# An antibody Fv against a glutaredoxin domain-containing protein

How can an antibody cover exposed hydrophobic side chains while accommodating the charges around them? This site, on a glutaredoxin domain-containing protein from an unclassified Corynebacterium, posed that problem: isoleucine, methionine and proline lay among arginines, lysines and an aspartate. All structures and effects described here were computed, not measured.

Target sequence: MTYHATVYSAPGCQRCRITALQLQKMGVDTTTVQIADHPDKAADMRARGELTLPLVEVSDEDGERFRWTDMRKDNLDALKALVNT

Starting Fv: VH: DVQLQESGPSLVKPSQTLSLTCSVTGDSISKQIWSWIRKFPGNRLEYMGYVGNGELIFYNPSLKSRISITRDTSKNQYYLDLNSVTTEDTATYYCANLERDYWGQGTLVTVSA VL: DIVLTQSPATLSVTPGNSVSLSCRASQSVGDDLHWYQQKSHESPRLLIKAASTLVSGIPSRFSGSGSGTDFTLSINSVETEDFGMYFCQQDYGELDTFGGGTKLEIK

The two are predicted to dock like this:
Amino acid sequence: MTYHATVYSAPGCQRCRITALQLQKMGVDTTTVQIADHPDKAADMRARGELTLPLVEVSDEDGERFRWTDMRKDNLDALKALVNT
Amino acid sequence: DVQLQESGPSLVKPSQTLSLTCSVTGDSISKQIWSWIRKFPGNRLEYMGYVGNGELIFYNPSLKSRISITRDTSKNQYYLDLNSVTTEDTATYYCANLERDYWGQGTLVTVSA
Amino acid sequence: DIVLTQSPATLSVTPGNSVSLSCRASQSVGDDLHWYQQKSHESPRLLIKAASTLVSGIPSRFSGSGSGTDFTLSINSVETEDFGMYFCQQDYGELDTFGGGTKLEIK
């Protein structure tokens, strides 16, 4: 199972950078994009009351498996476990 | 209003452990990224490492065998321990949150016999 | 380690004149290059993030440009409060690094 992650970032977001590096280290194909280029994602975050970047979306061949905001070690650890199975 | 303040000894002998505390008021250290940075004589800045939410930790590889960064969220403090210091560890030490541009005032630590 | 080389080391300027400070990276850092000011006896202060984004509260006479390996901090019409040290910093790699600094001083 091949996992892909998109990390929605902004200038100066250290937690976005760290999250992207952690995903890359576990072998997840990771793309970092600017949230400003994705107003639909920014609007969805606002609608959910999510105020903190990064927004992380992780998918496989069957669809979205994980979605979270902020830096979440718990979600990174959970994904790492899946990648190693 | 967020304030960071370094505290600890200003003089440490070679081979000892340099231990510093960063006290944070006005924001919680349980979130975000909290760093230690030092400035050597001659204005060279060195990033030492961080502790972040979820207790993610990073250490500068040049210090990795000697450095420990920890936190106590109940006291809203985070800490630097640098083992086996030499005179080359003499520097002004800053605690910082680079995303928010929060910095302590800096504390000069001199390592001398 | 990604090495950041700043030039000139010292820049003497009369207030009212404009200056540019250079920062060159040993490898591409994309836009992950930030500019700090540090005055005597003060902590660093972020001026520009991500090569060109002016930080809220920083005077508009400051601007940043560049991408990849070559970056410039520009100060249009230098004021007396602008004298001090200027550092570039990158966070593209795992390890943040800083340039050696440019001292901006009165001519």
């Amino acid at each position: 199972m091949t996992y892909h992650a998109t990390v929605y970032s902004a200038p100066g977001c250290q937690r976005c950078r760290i999250t992207a590096l952690q995903l890359q280290k576990m072998g997840v194909d990771t793309t970092t994009v600017q949230i400003a280029d994705h107003p639909d994602k920014a609007a969805d975050m606002r609608a959910r009351g999510e105020l903190t970047l990064p927004l992380v979306e992780v998918s496989d061949e069957d669809g979205e498996r994980f979605r979270w905001t902020d830096m979440r070690k718990d979600n990174l650890d959970a994904l790492k476990a899946l990648v190693n199975t | 209003d967020v304030q960071l303040q370094e505290s600890g000894p200003s003089l440490v002998k070679p081979s000892q452990t340099l231990s510093l505390t960063c006290s944070v008021t006005g924001d919680s250290i349980s979130k975000q990224i909290w760093s230690w940075i030092r400035k050597f004589p001659g204005n060279r800045l060195e990033y030492m490492g961080y502790v972040g939410n979820g207790e993610l930790i990073f250490y500068n590889p040049s210090l990795k065998s000697r450095i420990s960064i920890t936190r106590d969220t109940s006291k809203n403090q985070y800490y630097l321990d640098l083992n086996s210091v030499t005179t080359e560890d003499t520097a002004t030490y800053y605690c910082a949150n680079l995303e928010r541009d929060y910095w302590g005032q800096g504390t000069l630590v001199t390592v001398s016999a | 380690d990604i090495v950041l080389t700043q030039s000139p080391a010292t820049l003497s300027v009369t207030p009212g004149n404009s200056v540019s400070l250079s920062c060159r990276a040993s490898q591409s850092v994309g836009d992950d290059l930030h500019w700090y000011q540090q005055k005597s006896h003060e902590s660093p202060r972020l001026l520009i993030k991500a090569a060109s984004t002016l930080v809220s509260g920083i005077p508009s006479r400051f601007s940043g440009s560049g991408s990849g390996t070559d970056f410039t901090l520009s100060i249009n019409s230098v004021e007396t409060e602008d004298f001090g040290m200027y550092f570039c910093q990158q966070d593209y790699g795992e390890l943040d690094t800083f340039g050696g600094g440019t001292k901006l001083e009165i001519k």

Numbering runs sequentially along each chain. Binder residues are marked VH or VL, and unmarked residues belong to the target. Each variant was made from, and compared with, the best design so far, called the template.

## Variant 1

VH p.Tyr50Lys with VL p.Glu94Arg was predicted to be strongly deleterious. VH Tyr50 had packed against Ile18, and VL Glu94 had formed a salt bridge with Lys25. No reliable pose emerged, perhaps because one mutation put charge against a hydrocarbon and the other brought like charges together.

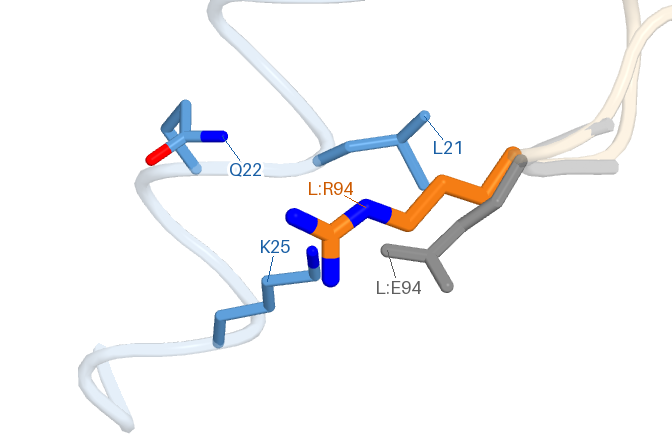
VL p.Glu94Arg, overlaid on the template pose near Leu21, Gln22 and Lys25, with the old side chain gray, the new one orange and target residues blue. The close-ups each come from a single predicted structure, whose polar contacts are dashed; the text counts only contacts that most of the models share.

## Variant 2

The combination of VH p.Ile33Asn, p.Ser35Met and p.Tyr50Trp was predicted to be highly deleterious. VH Ile33 had lain against Gln14, Arg15, Ile18 and Met71, while VH Ser35 only grazed Gln14. The complex could not be modelled confidently. Lost hydrophobic packing at VH 33, or crowding by the larger replacements, might explain this.

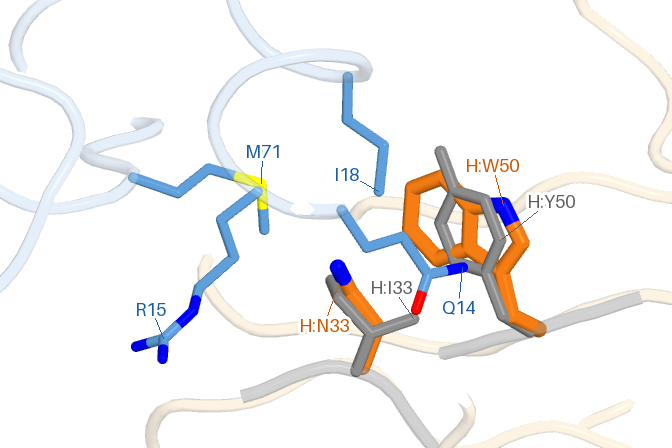
VH p.Ile33Asn and p.Tyr50Trp, overlaid on the template pose beside Gln14, Arg15, Ile18 and Met71.

## Variant 3

A large deleterious effect was predicted for VH p.Tyr50Asp, p.Asn53Gln and p.Leu98Arg. VH Asn53 had packed against Met71 and hydrogen-bonded to its backbone, an arrangement a longer amide might not preserve. The other mutations introduced charges near Ile18 and Gln14, and the pose became uncertain.

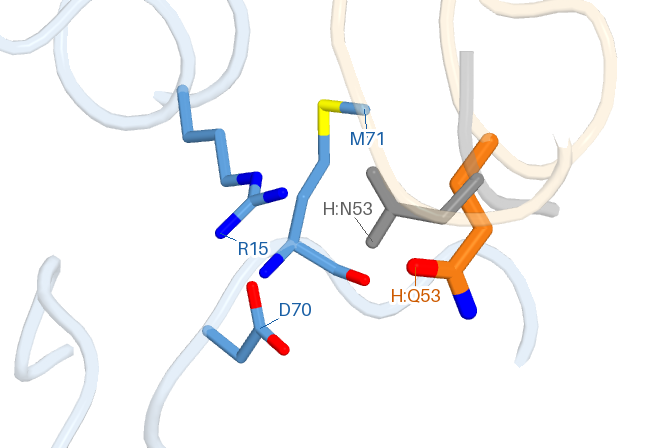
VH p.Asn53Gln with Arg15, Asp70 and Met71.

## Variant 4

VL p.Lys49Ile with p.Asp96Pro was predicted to be beneficial and became the template. Framework residue VL Ile49 packed against Pro11 as lysine had, and VL Pro96 brushed Arg17, whereas aspartate had made no steady contact. Elsewhere, VH Lys31 gained a salt bridge with Asp70, although VH Glu99 lost its hydrogen bond to the Arg15 backbone. Proline may have helped by restraining CDR-L3, but its contribution was not isolated.

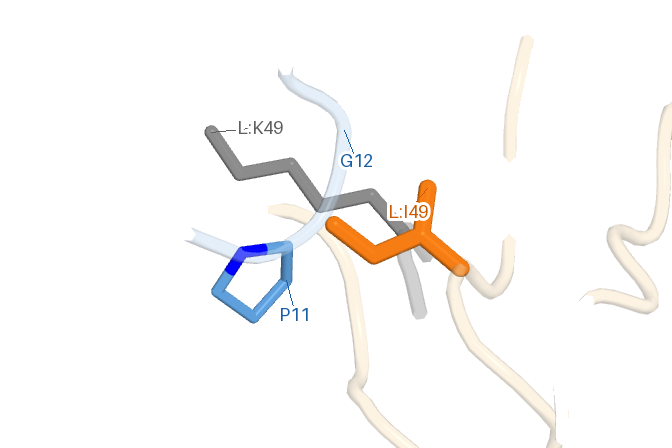
VL p.Lys49Ile beside Pro11 and Gly12.

## Variant 5

Together, VH p.Tyr50Phe and p.Gly52Leu were predicted to be severely deleterious, and gave no dependable pose. Phenylalanine kept the ring that had met Ile18 but lacked the hydroxyl. Leucine added bulk where glycine had just reached Met71, so crowding was a possible cause.

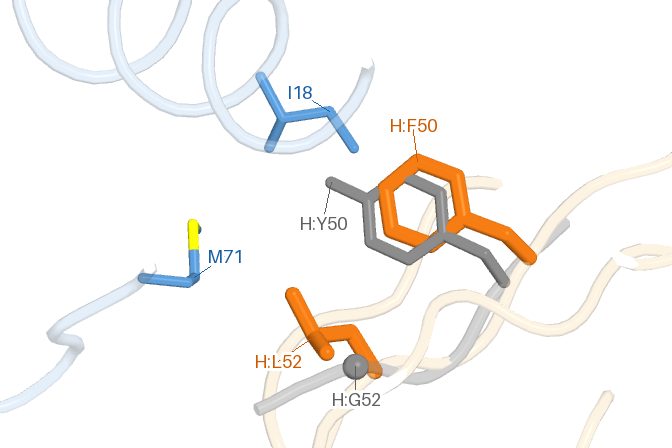
VH p.Tyr50Phe and p.Gly52Leu with Ile18 and Met71.

## Variant 6

VH p.Ile33Asn, paired with p.Asn53Thr, was predicted to be strongly deleterious. In the template, VH Ile33 covered Arg15, Ile18 and Met71, and VH Asn53 hydrogen-bonded to Asp70 and the Met71 backbone. The binder could no longer be placed with confidence, plausibly because both nonpolar packing and hydrogen-bond geometry were disturbed.

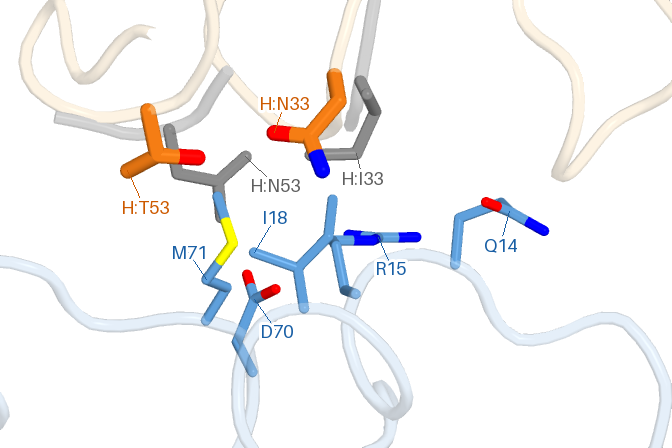
VH p.Ile33Asn and p.Asn53Thr, overlaid on the template pose near Arg15, Ile18, Asp70 and Met71.

## Variant 7

The prediction for VH p.Leu98Val with VL p.Glu94Ser was highly deleterious, and the pose was unresolved. Serine lacked the reach and charge with which VL Glu94 had engaged Lys25. VH Leu98 had scarcely met Gln14, though it might have supported CDR-H3.

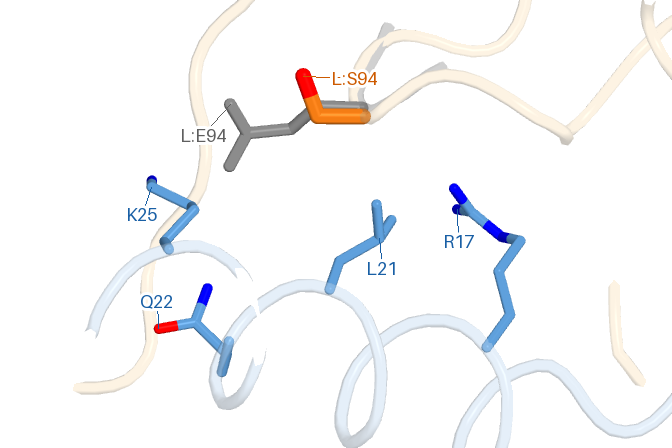
VL p.Glu94Ser, overlaid on the template pose near Arg17, Leu21, Gln22 and Lys25.

## Variant 8

VH p.Tyr50Arg and p.Leu56His were jointly predicted to be very deleterious. The original residues had covered Ile18, Met71 and Lys73. No trustworthy complex was obtained, consistent with more polar side chains suiting this largely hydrophobic patch poorly.

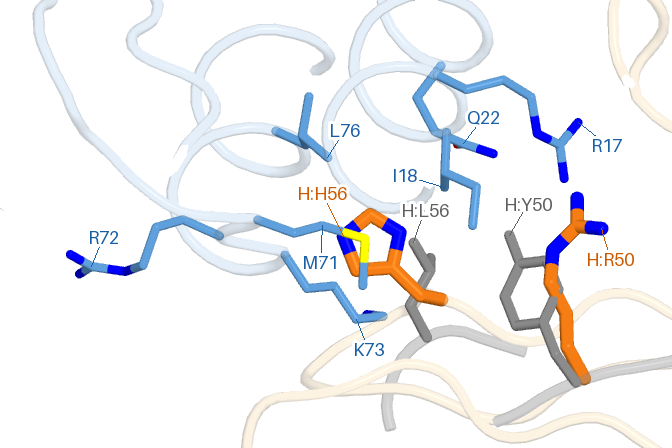
VH p.Tyr50Arg and p.Leu56His, overlaid on the template pose around Ile18, Met71 and Lys73.

## Variant 9

A beneficial effect was predicted for VH p.Lys31Arg with the reversion VL p.Ile49Lys. VH Arg31 kept the Asp70 salt bridge and added a hydrogen bond to Thr52, despite lying near positively charged Arg15. Its branched guanidinium group may have helped it reach both partners. VL Lys49 packed against Pro11 and Gly12, and VH Glu99 regained its bond to the Arg15 backbone, while VL Asp91 lost contacts with Gln14 and Arg17. This variant became the template.

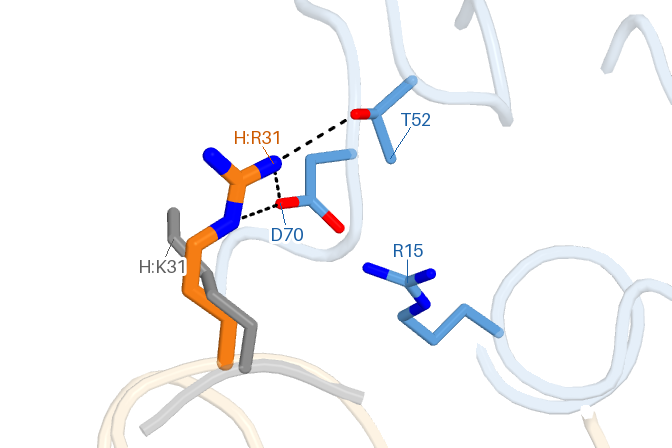
VH p.Lys31Arg with Arg15, Thr52 and Asp70.

## Variant 10

VH p.Ser30Thr, p.Leu56Met and p.Arg100Asn were predicted to be beneficial as a set, and all were carried forward. VH Met56 packed against Met71 and Lys73 just as leucine had, and the other positions made no steady contact before or after. The contacts therefore did not explain the gain, though removing a positive charge may have suited this basic site.

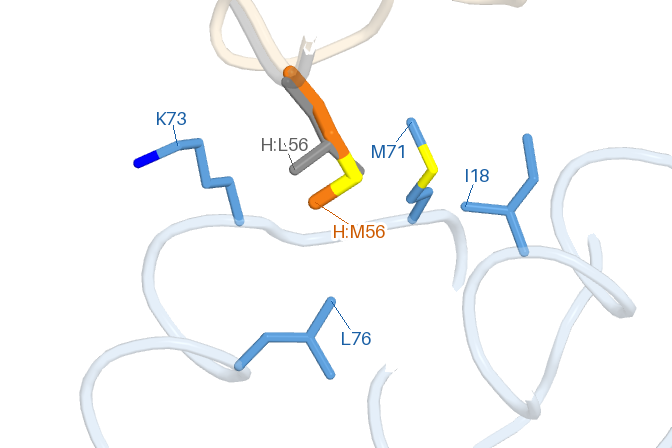
VH p.Leu56Met among Ile18, Met71, Lys73 and Leu76.

## Variant 11

VH p.Asn53Asp, p.Glu55Leu and p.Leu98Asn were predicted to be strongly deleterious. VH Asp53 lost the hydrogen bonds to Asp70 and Met71, retaining only a glancing contact with Lys73. Aspartate lacks the amide donor of asparagine and could also have been repelled by Asp70. VH 55 remained peripheral, VH 98 lost its faint contact with Gln14, and VH Glu99 no longer bonded to the Gln14 backbone.

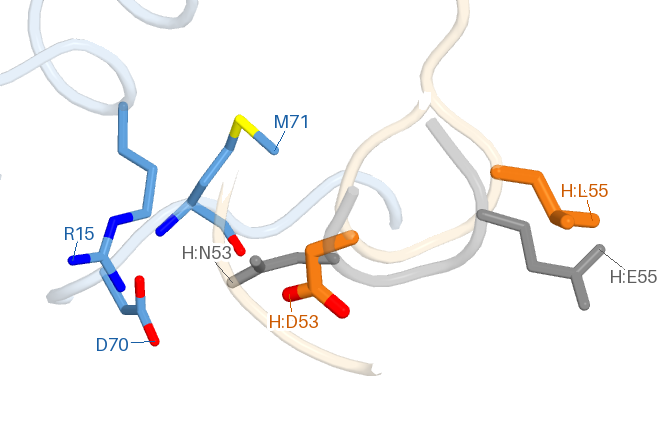
VH p.Asn53Asp and p.Glu55Leu with Arg15, Asp70 and Met71.

## Variant 12

For VH p.Arg31Asp with p.Gly52Glu, the predicted effect was severely deleterious. VH Glu52 formed a salt bridge with Arg15 and packed against Met71, and the VH Asp31 backbone hydrogen-bonded to Arg15. However, the Asp70 salt bridge disappeared, as did the VH Asn53 hydrogen bonds. The new contacts apparently could not make up for those losses.

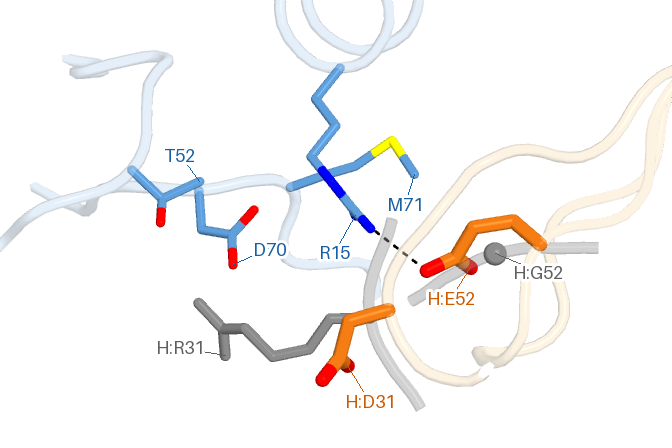
VH p.Arg31Asp and p.Gly52Glu with Arg15, Thr52, Asp70 and Met71.

## Variant 13

VL p.Ala50Leu with p.Thr53Ala was predicted to be highly deleterious. VL Leu50 still packed against Pro11, while VL 53 lost its slight contact there. More tellingly, VH Glu99 lost its salt bridge, backbone hydrogen bond and packing with Arg15. The bulkier leucine may have shifted the target against CDR-H3.

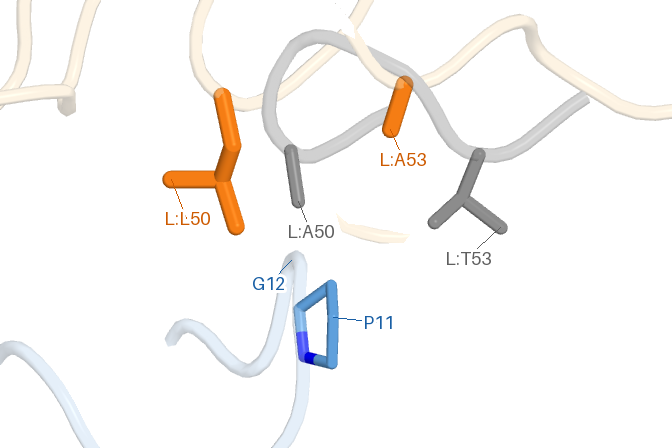
VL p.Ala50Leu and p.Thr53Ala beside Pro11 and Gly12.

## Variant 14

VH p.Glu55Asp, p.Met56Ser and p.Leu98Phe were predicted to be deleterious. VH Phe98 gained packing against Gln14, but VH Ser56 only skimmed Met71 and Lys73, and VH Asp55 fell short of Lys73. Arg17 also exchanged VL Tyr92 for VL Asp91 as its partner. Reduced coverage of Met71 was one plausible cost.

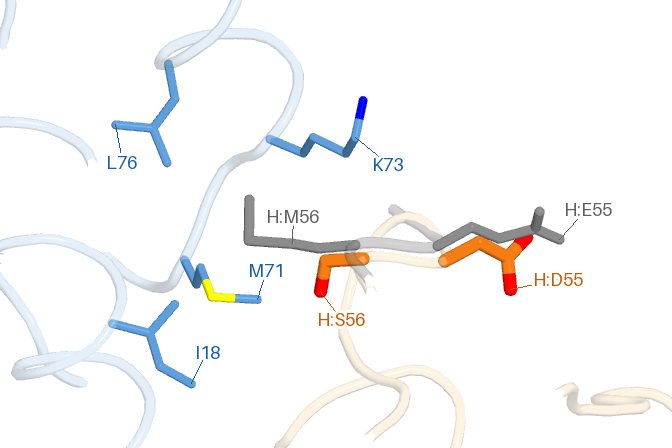
VH p.Met56Ser and p.Glu55Asp with Ile18, Met71, Lys73 and Leu76.

## Variant 15

A strongly deleterious result was predicted for VH p.Leu98Arg with VL p.Asp32Asn. The original residues had made only marginal contacts, with Gln14 and Arg17 respectively, so those contacts hardly explained why no convincing pose remained. Both mutations made the binder more positive near a basic helix, which may have mattered.

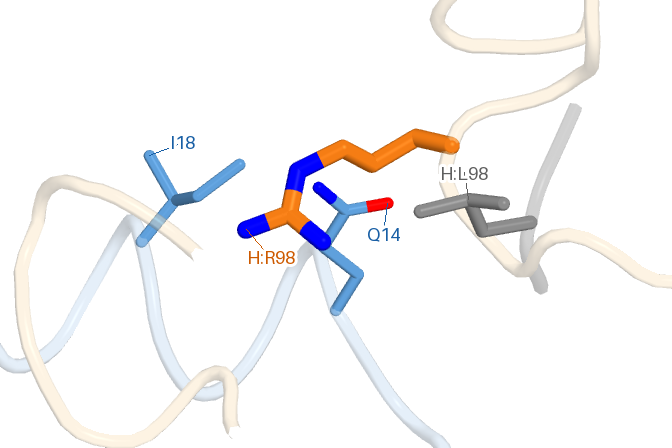
VH p.Leu98Arg, overlaid on the template pose near Gln14 and Ile18.

## Variant 16

VH p.Arg31Lys and p.Gly54Ser, together with VL p.Pro96Asp, were predicted to be deleterious. VH Ser54 gained packing against Arg72 and Lys73 and a hydrogen bond to the Lys73 backbone, and VL Asp96 grazed Gln14. VH Lys31, however, made no steady contact. Losing the Asp70 salt bridge, or the rigidity of proline, may have outweighed the gains.

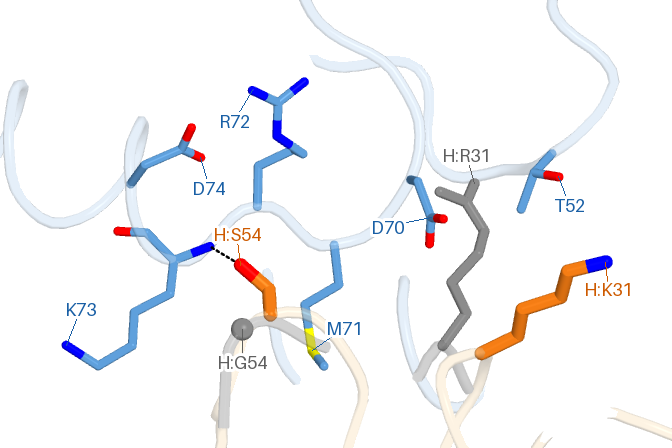
VH p.Gly54Ser and p.Arg31Lys with Thr52, Asp70, Met71, Arg72 and Lys73.

## The resulting design

Variant 10 was the best overall, with a confidently modelled interface and a large predicted improvement over the start. It carried VH p.Ser30Thr, p.Lys31Arg, p.Leu56Met and p.Arg100Asn, plus VL p.Asp96Pro.

Final Fv: VH: DVQLQESGPSLVKPSQTLSLTCSVTGDSITRQIWSWIRKFPGNRLEYMGYVGNGEMIFYNPSLKSRISITRDTSKNQYYLDLNSVTTEDTATYYCANLENDYWGQGTLVTVSA VL: DIVLTQSPATLSVTPGNSVSLSCRASQSVGDDLHWYQQKSHESPRLLIKAASTLVSGIPSRFSGSGSGTDFTLSINSVETEDFGMYFCQQDYGELPTFGGGTKLEIK

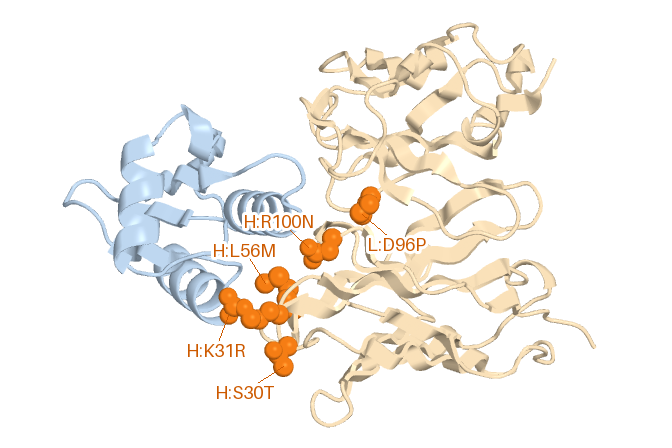
The final complex, with the target pale blue, the binder pale orange and side chains that differ from the start as orange spheres.

## What this target wants

Because mutations always came in groups, individual preferences remained inferences. The predictions favored hydrophobic coverage of Ile18 and Met71 by VH Ile33, Tyr50 and Met56, with the VH Asn53 amide hydrogen-bonding to Asp70 and the Met71 backbone. Around that core, they favored matched charges: VH Arg31 for Asp70, VH Glu99 for Arg15, and VL Glu94 for Lys25. VH Glu99 also held the backbone of Gln14 and Arg15, VL Tyr92 engaged Arg17, and VL Lys49 and the small VL Ala50 rested against Pro11.

The predictions disfavored combinations that replaced VH Tyr50, Asn53 or Leu98, made VH 33 or 56 polar, enlarged VH Gly52 or VL Ala50, or removed the acid at VL 94. Above all, they favored preserving this network over adding contacts at its expense.